The target is a LysR family DNA-binding transcriptional regulator from Alphaproteobacteria, possibly just one domain of it: MIALAIGPPLRVAVVATPGYLNDHPAPMEPADLTAHRCVAYGDAHGDLSPWSFERDGRAVTVTPGRGPVFNDGDLLVAAALEGFGILYILEDLVAAPIADGRLTRLLEPWCEPFAGYHLYYADRRGTAAFELFKETLRESRAV

The starting binder is a 113-residue nanobody (VHH): QVQLQESGGGLVQAGGSLRLSCAASGNSGSDRGRGWYRQAPGKEREFVAAILQGDVTSYADSVKGRFTISRDNAKNTVYLQMNSLKPEDTAVYYCASAGGDYWGQGTQVTVSS

Backbone model:
Amino acid sequence: MIALAIGPPLRVAVVATPGYLNDHPAPMEPADLTAHRCVAYGDAHGDLSPWSFERDGRAVTVTPGRGPVFNDGDLLVAAALEGFGILYILEDLVAAPIADGRLTRLLEPWCEPFAGYHLYYADRRGTAAFELFKETLRESRAV
Amino acid sequence: QVQLQESGGGLVQAGGSLRLSCAASGNSGSDRGRGWYRQAPGKEREFVAAILQGDVTSYADSVKGRFTISRDNAKNTVYLQMNSLKPEDTAVYYCASAGGDYWGQGTQVTVSS
């Protein structure tokens, strides 16, 4: 099945407050996230979406843990802004707090852009970014 | 600077209840989110519950349905109501600011069978 183009390329951002990072050294690669508190997306069954990364053709996934779980993008961003831990989310949802310094961007070389239409096809893989993207589209289209 | 003080710990029999309190004081006693964590002997400190600004809550799976986090902003105090306690809930319970910048000294909870 070939996914249809539905918009410009998308990118995830990994972010945390400077305050959190003062007490917890920034991760240098995705595997380091296992030692961090992570603000995670959980579905209606409580299952956590893994965080997917890619750099130079190497794919890595990490299951977030040690922190709070929400099923809503706005709540995830709010928790990250309050310093509860590291968040993995669509970049557009955290662009403003990155720009004004409330959130520091992490693991940027592992967060390459991807095509929006590819998200529909990848839904069967259960990535955190894809689940949040679907939720954002449903909420914006409900009006 | 914020100081956090836990209270309400103690010895209780399995099936019992306790309510922990986390009072905040100091110059920046703002309405920030707070969390409860616990550390059993020989184990890593683990997340228990969080309350965000606006009173949105999240719980670890192991306590969901048994523990309730709440706050009283007039007293700058966050509570953890612990019901249906089990021996595996035995731990030192810590209150922390959301960013982990400030921690209490901990309060011991011991659940006997």

Numbering runs sequentially along each chain, not by an antibody scheme. None of these binders has been made or tested; structures and outcomes alike are computed.

The site combines helix residues of the target, including D23, L75, A78, A79 and E82, with loop residues, including T17, R37, R66 to F70, G83 and F84. Target E82 hydrogen-bonds with the backbone of binder G33 (CDR1), Q53 (CDR2) and G99 (CDR3). Binder A50, L52, V56 and S58, all in CDR2, cover a largely hydrophobic patch around target F70 and F84. From the binder's framework, Y37 meets target R37, F47 lies along R66 to P68, and E44 forms a salt bridge with R66.

Each trial makes one or more swaps in the template, the best design so far, and is compared with it.

## Trial 1: S58F

Could S58F boost the binder's predicted affinity?

Result: No, it likely reduces binding sharply. Binder S58 rests against target P68 and F70 and hydrogen-bonds to the backbone of V69. Phenylalanine adds bulk and has no hydroxyl for that bond, and either could explain why the variant finds no reliable placement.

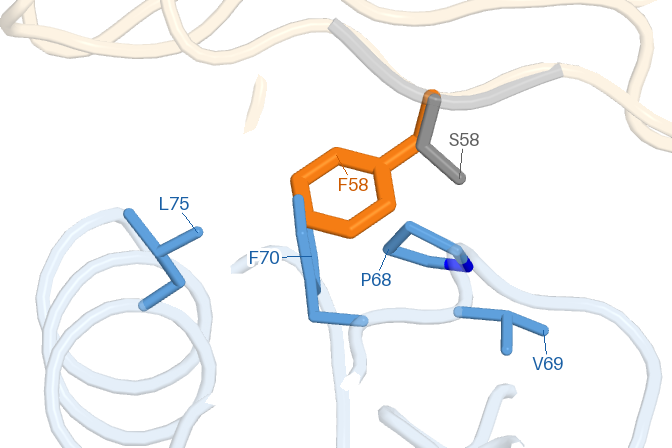
S58F laid onto the template's pose near target P68, V69, F70 and L75, with the old side chain gray, the new one orange and target residues blue. Dashes in these pictures mark polar contacts in a single prediction; some don't hold up in repeat predictions, and the text doesn't count them.

## Trial 2: S58M

What is the impact of S58M on predicted binding strength?

Result: It decreases greatly. Methionine is more flexible than phenylalanine, yet the complex is again uncertain. Both swaps replace a small hydrogen-bonding group with a larger hydrophobic one, which suggests that serine's fit against target V69 matters.

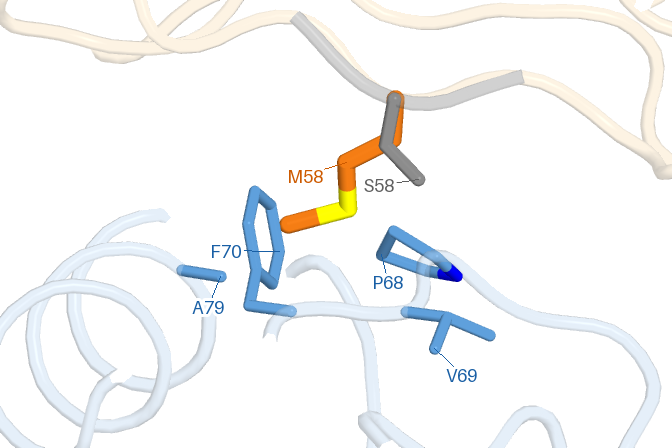
S58M laid onto the template's pose near target P68, V69, F70 and A79.

## Trial 3: I51W

How would you summarise the binding consequence of I51W?

Result: Much reduced binding is predicted, with no dependable pose. Binder I51 only grazes target F84, so lost contacts explain little. This position usually faces the nanobody's core, where tryptophan may distort CDR2.

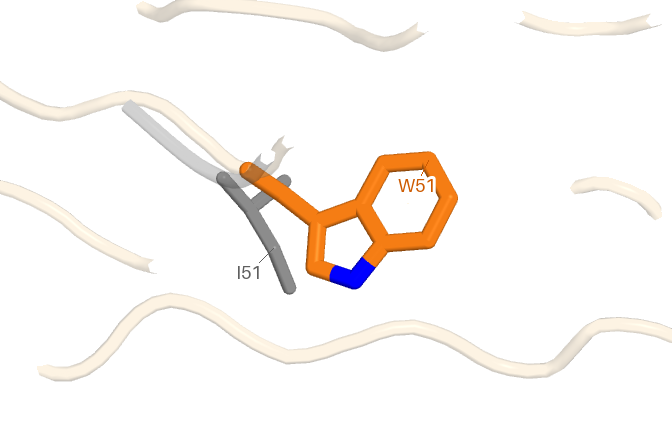
I51W, with no target residue close enough to draw.

## Trial 4: A98Y

Could A98Y strengthen the modelled interaction?

Result: No, it likely weakens it severely. Binder A98, in CDR3, nestles against target E82 and F84. With tyrosine no convincing complex emerges, probably because the ring needs more room than this spot offers.

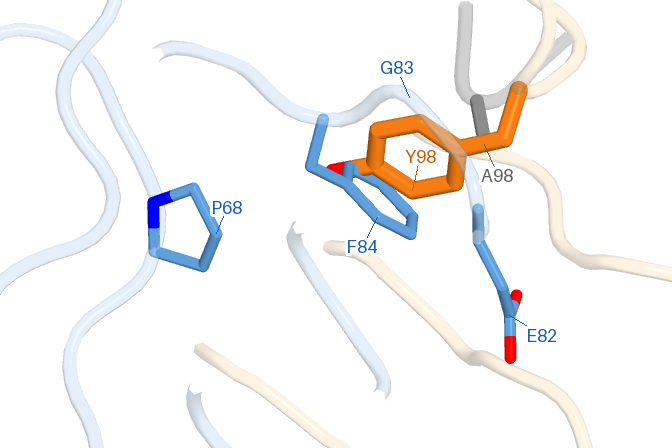
A98Y laid onto the template's pose near target P68, E82, G83 and F84.

## Trial 5: R34Y/V56F/S58Y/G99H

What does R34Y/V56F/S58Y/G99H do to predicted binding strength?

Result: It decreases, and the pose becomes unreliable. In the template, binder R34 skims target F84, V56 touches F70 and L75, and S58 and G99 hydrogen-bond to V69 and E82 respectively. Losing S58 is a reasonable suspect, but four rings arrive together and none can be singled out.

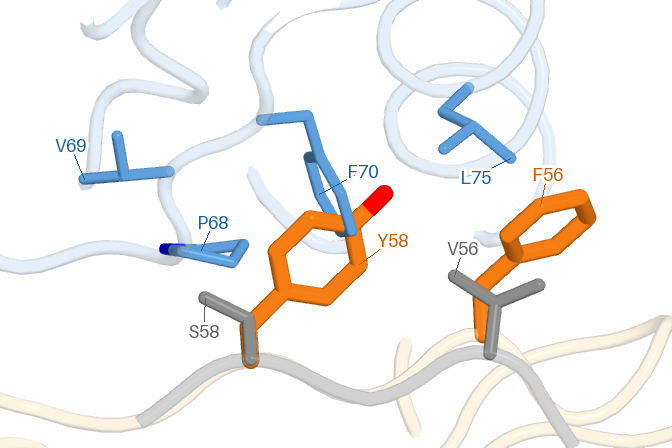
S58Y and V56F laid onto the template's pose near target P68, V69, F70 and L75.

## Trial 6: G99Y

What is the consequence of G99Y for binding?

Result: Reduced binding is expected. Binder G99 makes a backbone-to-backbone hydrogen bond with target E82, which brings the chains close. The variant has no well-defined placement, perhaps because a bulky ring hinders that approach.

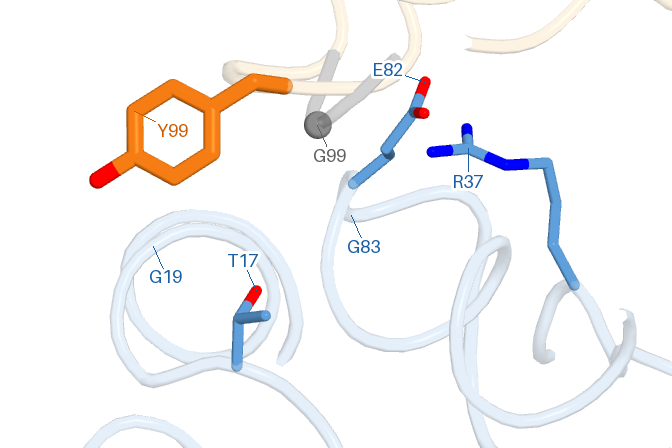
G99Y near target T17, G19, R37, E82 and G83.

## Trial 7: A98P

Could A98P raise the predicted affinity?

Result: Yes, it likely boosts binding greatly. Where alanine touched target E82 and F84, proline sits against G83 and F84. Its compact ring restricts the backbone, so it may hold CDR3 in a suitable shape while filling a shallow space. A98P enters the template.

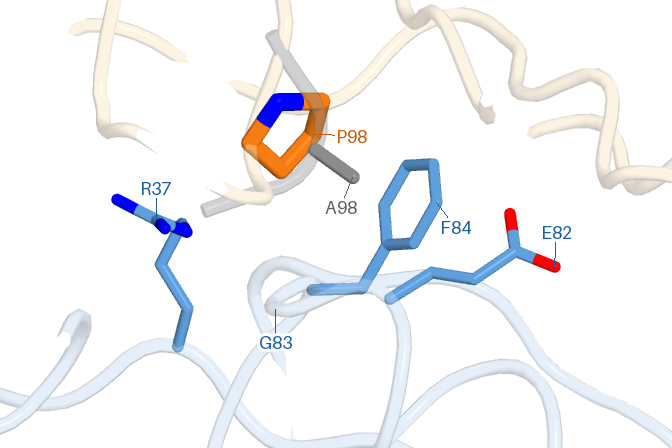
A98P near target R37, E82, G83 and F84.

## Trial 8: Q53A/S58I/P98A/G99I

How does Q53A/S58I/P98A/G99I affect computed binding strength?

Result: It falls steeply, leaving no trustworthy pose. The set undoes the helpful proline, removes the hydroxyl that bonds to target V69, and alters two residues whose backbones hold target E82. Several causes are plausible, and this trial cannot separate them.

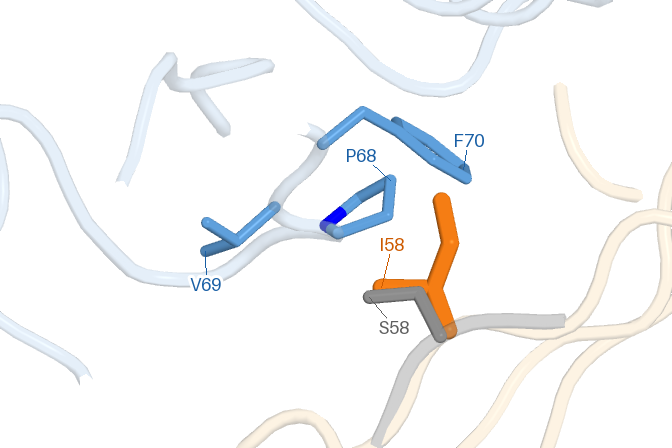
S58I laid onto the template's pose near target P68, V69 and F70.

## Trial 9: P98L

How would you sum up the effect of P98L on binding?

Result: Greatly reduced binding is predicted. Leucine is hydrophobic, like the proline lying against target G83 and F84, but it reaches farther and leaves the backbone freer. As with tyrosine, the binder is not reliably placed, suggesting that position 98 needs a compact side chain.

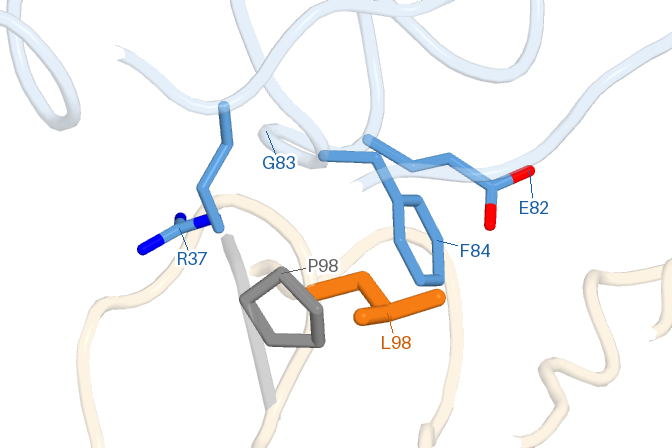
P98L laid onto the template's pose near target R37, E82, G83 and F84.

## Trial 10: L52E

Could L52E tighten the predicted binding?

Result: No, it likely reduces binding drastically. Binder L52 sits among target F70, A79, E82 and F84. Glutamate would bury a negative charge in mostly hydrophobic surroundings, next to another acid, which probably explains the lack of a credible complex.

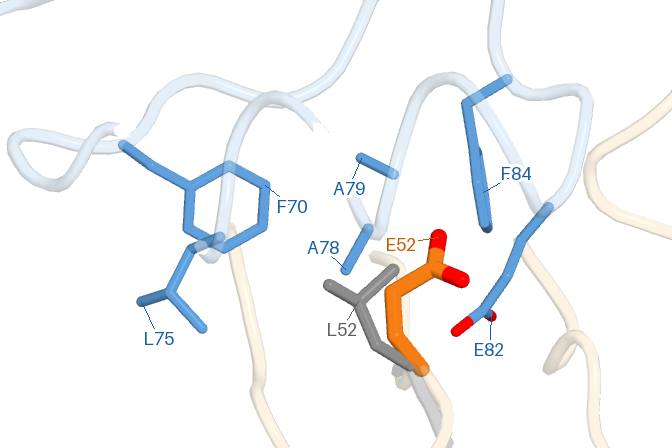
L52E laid onto the template's pose near target F70, L75, A78, A79, E82 and F84.

## Trial 11: G33A/A50S/P98G/G99V

What is the impact of G33A/A50S/P98G/G99V on modelled binding strength?

Result: It decreases greatly, and the pose is unresolved. Both glycines that bond to target E82 gain side chains, binder A50 turns polar beside target F84, and rigid P98 becomes flexible. Any of these could unsettle the fit.

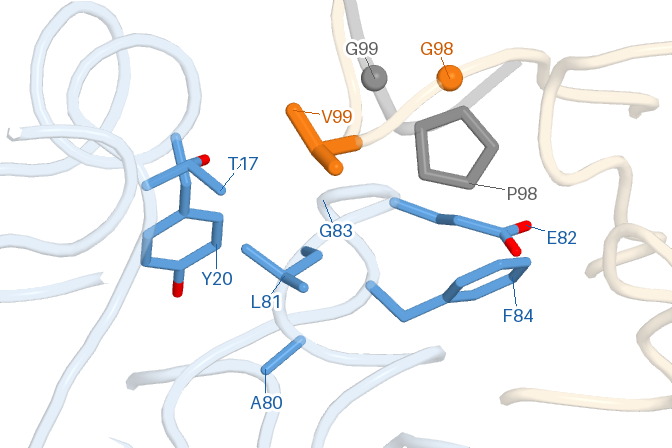
G99V and P98G laid onto the template's pose near target T17, Y20, L81, E82, G83 and F84.

## Trial 12: D101K

What binding consequence follows from D101K?

Result: Much reduced binding is expected. Binder D101, in CDR3, lies near the like-charged target D23, but in this template it also forms a salt bridge with target R37. Lysine still touches D23 and loses the bridge. New contacts from binder L52 to A78 and Q53 to E82 do not compensate, so pairing with R37 appears to matter more than avoiding D23.

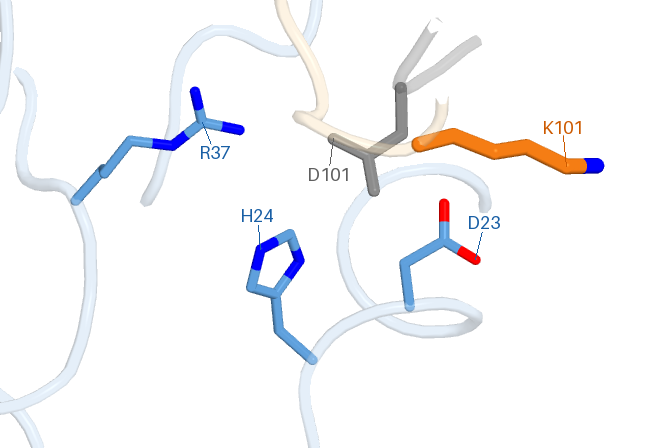
D101K near target D23, H24 and R37.

## Trial 13: R34T/A50G/I51H/L52F

Could R34T/A50G/I51H/L52F boost the computed affinity?

Result: No, it likely reduces binding sharply. All four binder positions border target F84, with A50 and L52 making the substantial contacts. Shrinking one and enlarging the other may spoil that fit, but with four swaps and no secure pose, the cause stays open.

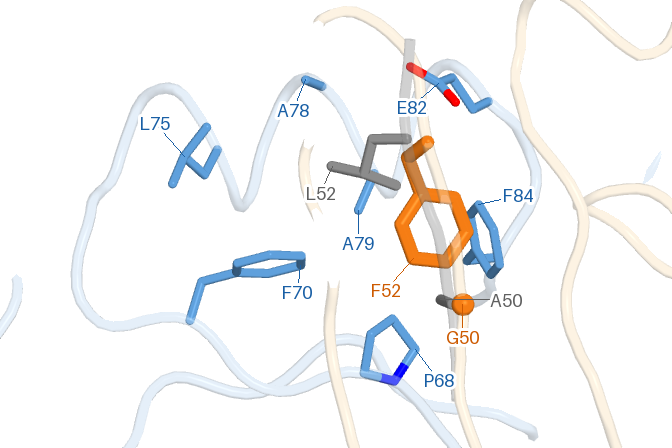
L52F and A50G laid onto the template's pose near target P68, F70, L75, A78, A79, E82 and F84.

## Trial 14: V56Y

What does V56Y do to predicted binding strength?

Result: It increases. Valine touches target F70 and L75, whereas tyrosine keeps only L75, so the contacts do not explain the gain. Position 56 evidently has room for a ring, and V56Y joins the template.

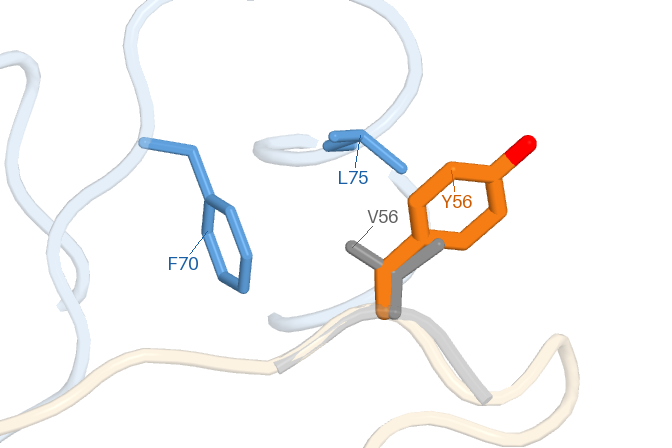
V56Y near target F70 and L75.

## Trial 15: R32K

How would you summarise the binding consequence of R32K?

Result: Essentially unaltered binding is predicted. Arginine and lysine are both positive, and at this CDR1 position each only brushes target E82. The template keeps R32.

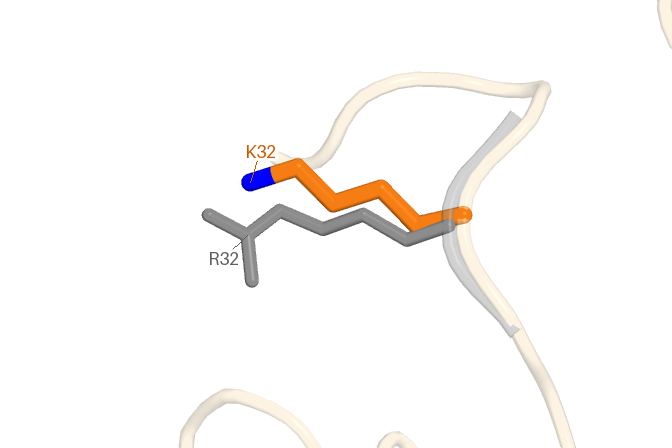
R32K, with no target residue close enough to draw.

## Trial 16: G35A/A50V/L52G/D101N

Could G35A/A50V/L52G/D101N improve the predicted binding?

Result: No, it likely reduces binding. The binder adopts a different pose: V50 meets target A26 and M28, while A35 and G52 just reach M28, all three having left F84. N101 has no steady partner, whereas D101 touched target D23 and H24 and paired with R37. Losing the leucine and the salt bridge together may release the original site, though no swap is isolated.

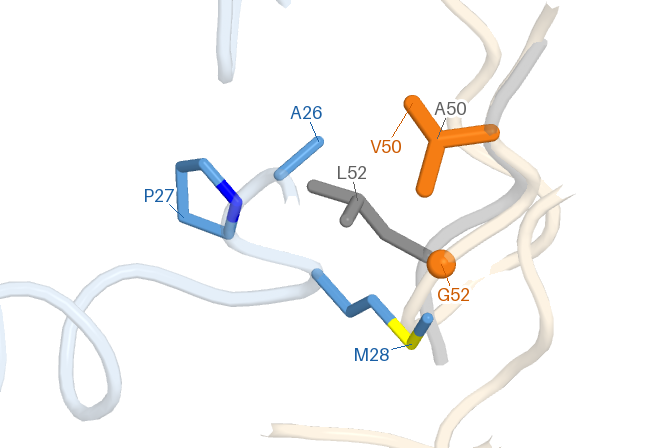
L52G and A50V near target A26, P27 and M28, with the old binder laid onto the new pose.

## Trial 17: Q53S

What is the impact of Q53S on computed binding strength?

Result: It is about the same. Serine keeps the backbone hydrogen bond to target E82 and adds one from its side chain. An extra bond need not help, perhaps because it replaces bonds to water. The template keeps Q53.

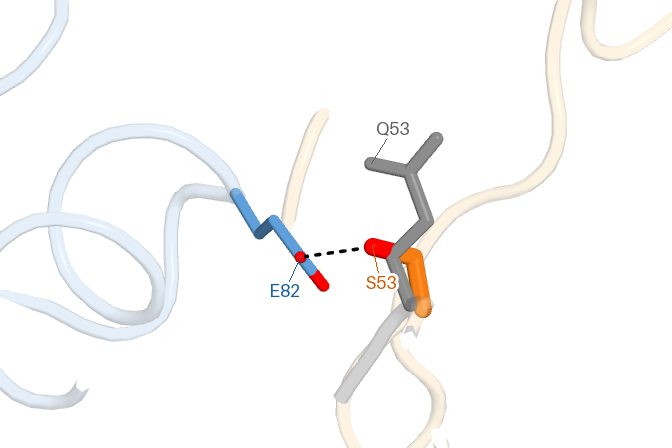
Q53S near target E82.

## Trial 18: R32K/Q53S/Y56A/G99N

How would you sum up the effect of R32K/Q53S/Y56A/G99N on binding?

Result: Enhanced binding is predicted. Binder K32 still only brushes target E82, S53 bonds to it through backbone and side chain, and A56 retains contact with L75. N99 preserves the backbone bond to E82, presses against E82 and G83, and adds a hydrogen bond to target T17. Binder L52 loses its contact with E82.

R32K and Q53S were each neutral alone, so the modest, polar N99 is an attractive explanation, but Y56A or the combination could be responsible. All four swaps are carried forward.

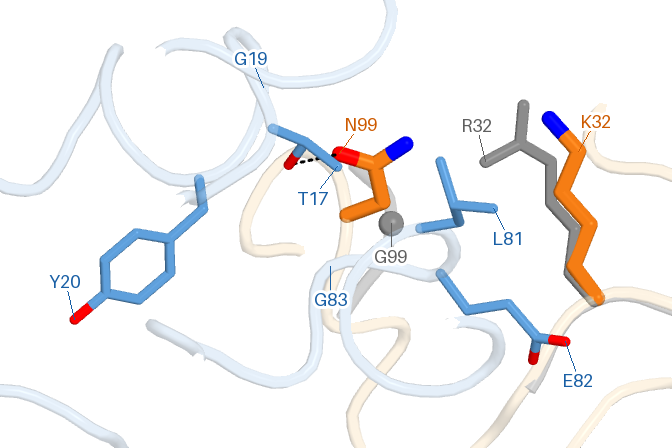
G99N and R32K, with target T17, G19, Y20, L81, E82 and G83.

## What the target wants

The best design carries R32K/Q53S/V56A/A98P/G99N relative to the start, and is predicted to bind far better, with a confidently modelled interface: QVQLQESGGGLVQAGGSLRLSCAASGNSGSDKGRGWYRQAPGKEREFVAAILSGDATSYADSVKGRFTISRDNAKNTVYLQMNSLKPEDTAVYYCASPNGDYWGQGTQVTVSS

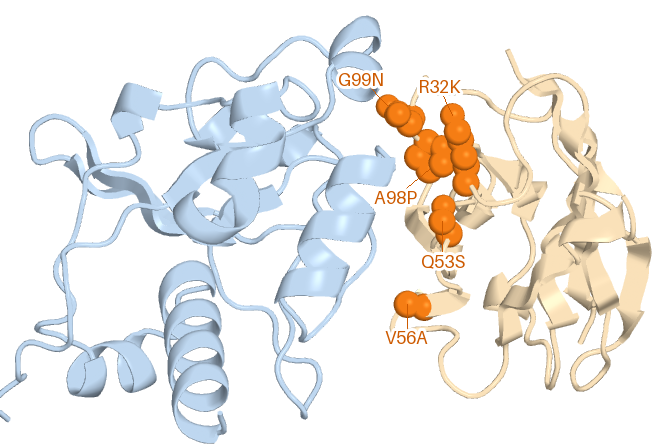
The final complex, with the target pale blue, the binder pale orange and side chains that differ from the start as orange spheres.

The predictions favor a close fit around target E82, G83 and F84. Binder positions 33, 53 and 99 hold E82 through their backbones. Proline at 98, against G83 and F84, gives the largest gain from a single swap. Position 99 accepts glycine or, in the best design, an asparagine that reaches target T17.

In CDR2, they favor a small A50 against target F84, a hydrophobic L52 among F70, A79 and F84, and S58 with its hydroxyl bonded to the backbone of V69. They also favor an acid at 101, paired with target R37 despite nearby D23. Framework Y37, E44 and F47 keep their contacts but were never varied. Positions 32 and 53 tolerate the swaps tried singly, and 56 accommodates both small and large side chains beside target L75.

The predictions argue against large hydrophobic side chains at 58 and 98, tyrosine at 99, tryptophan at 51, a negative charge at 52 and a positive charge at 101.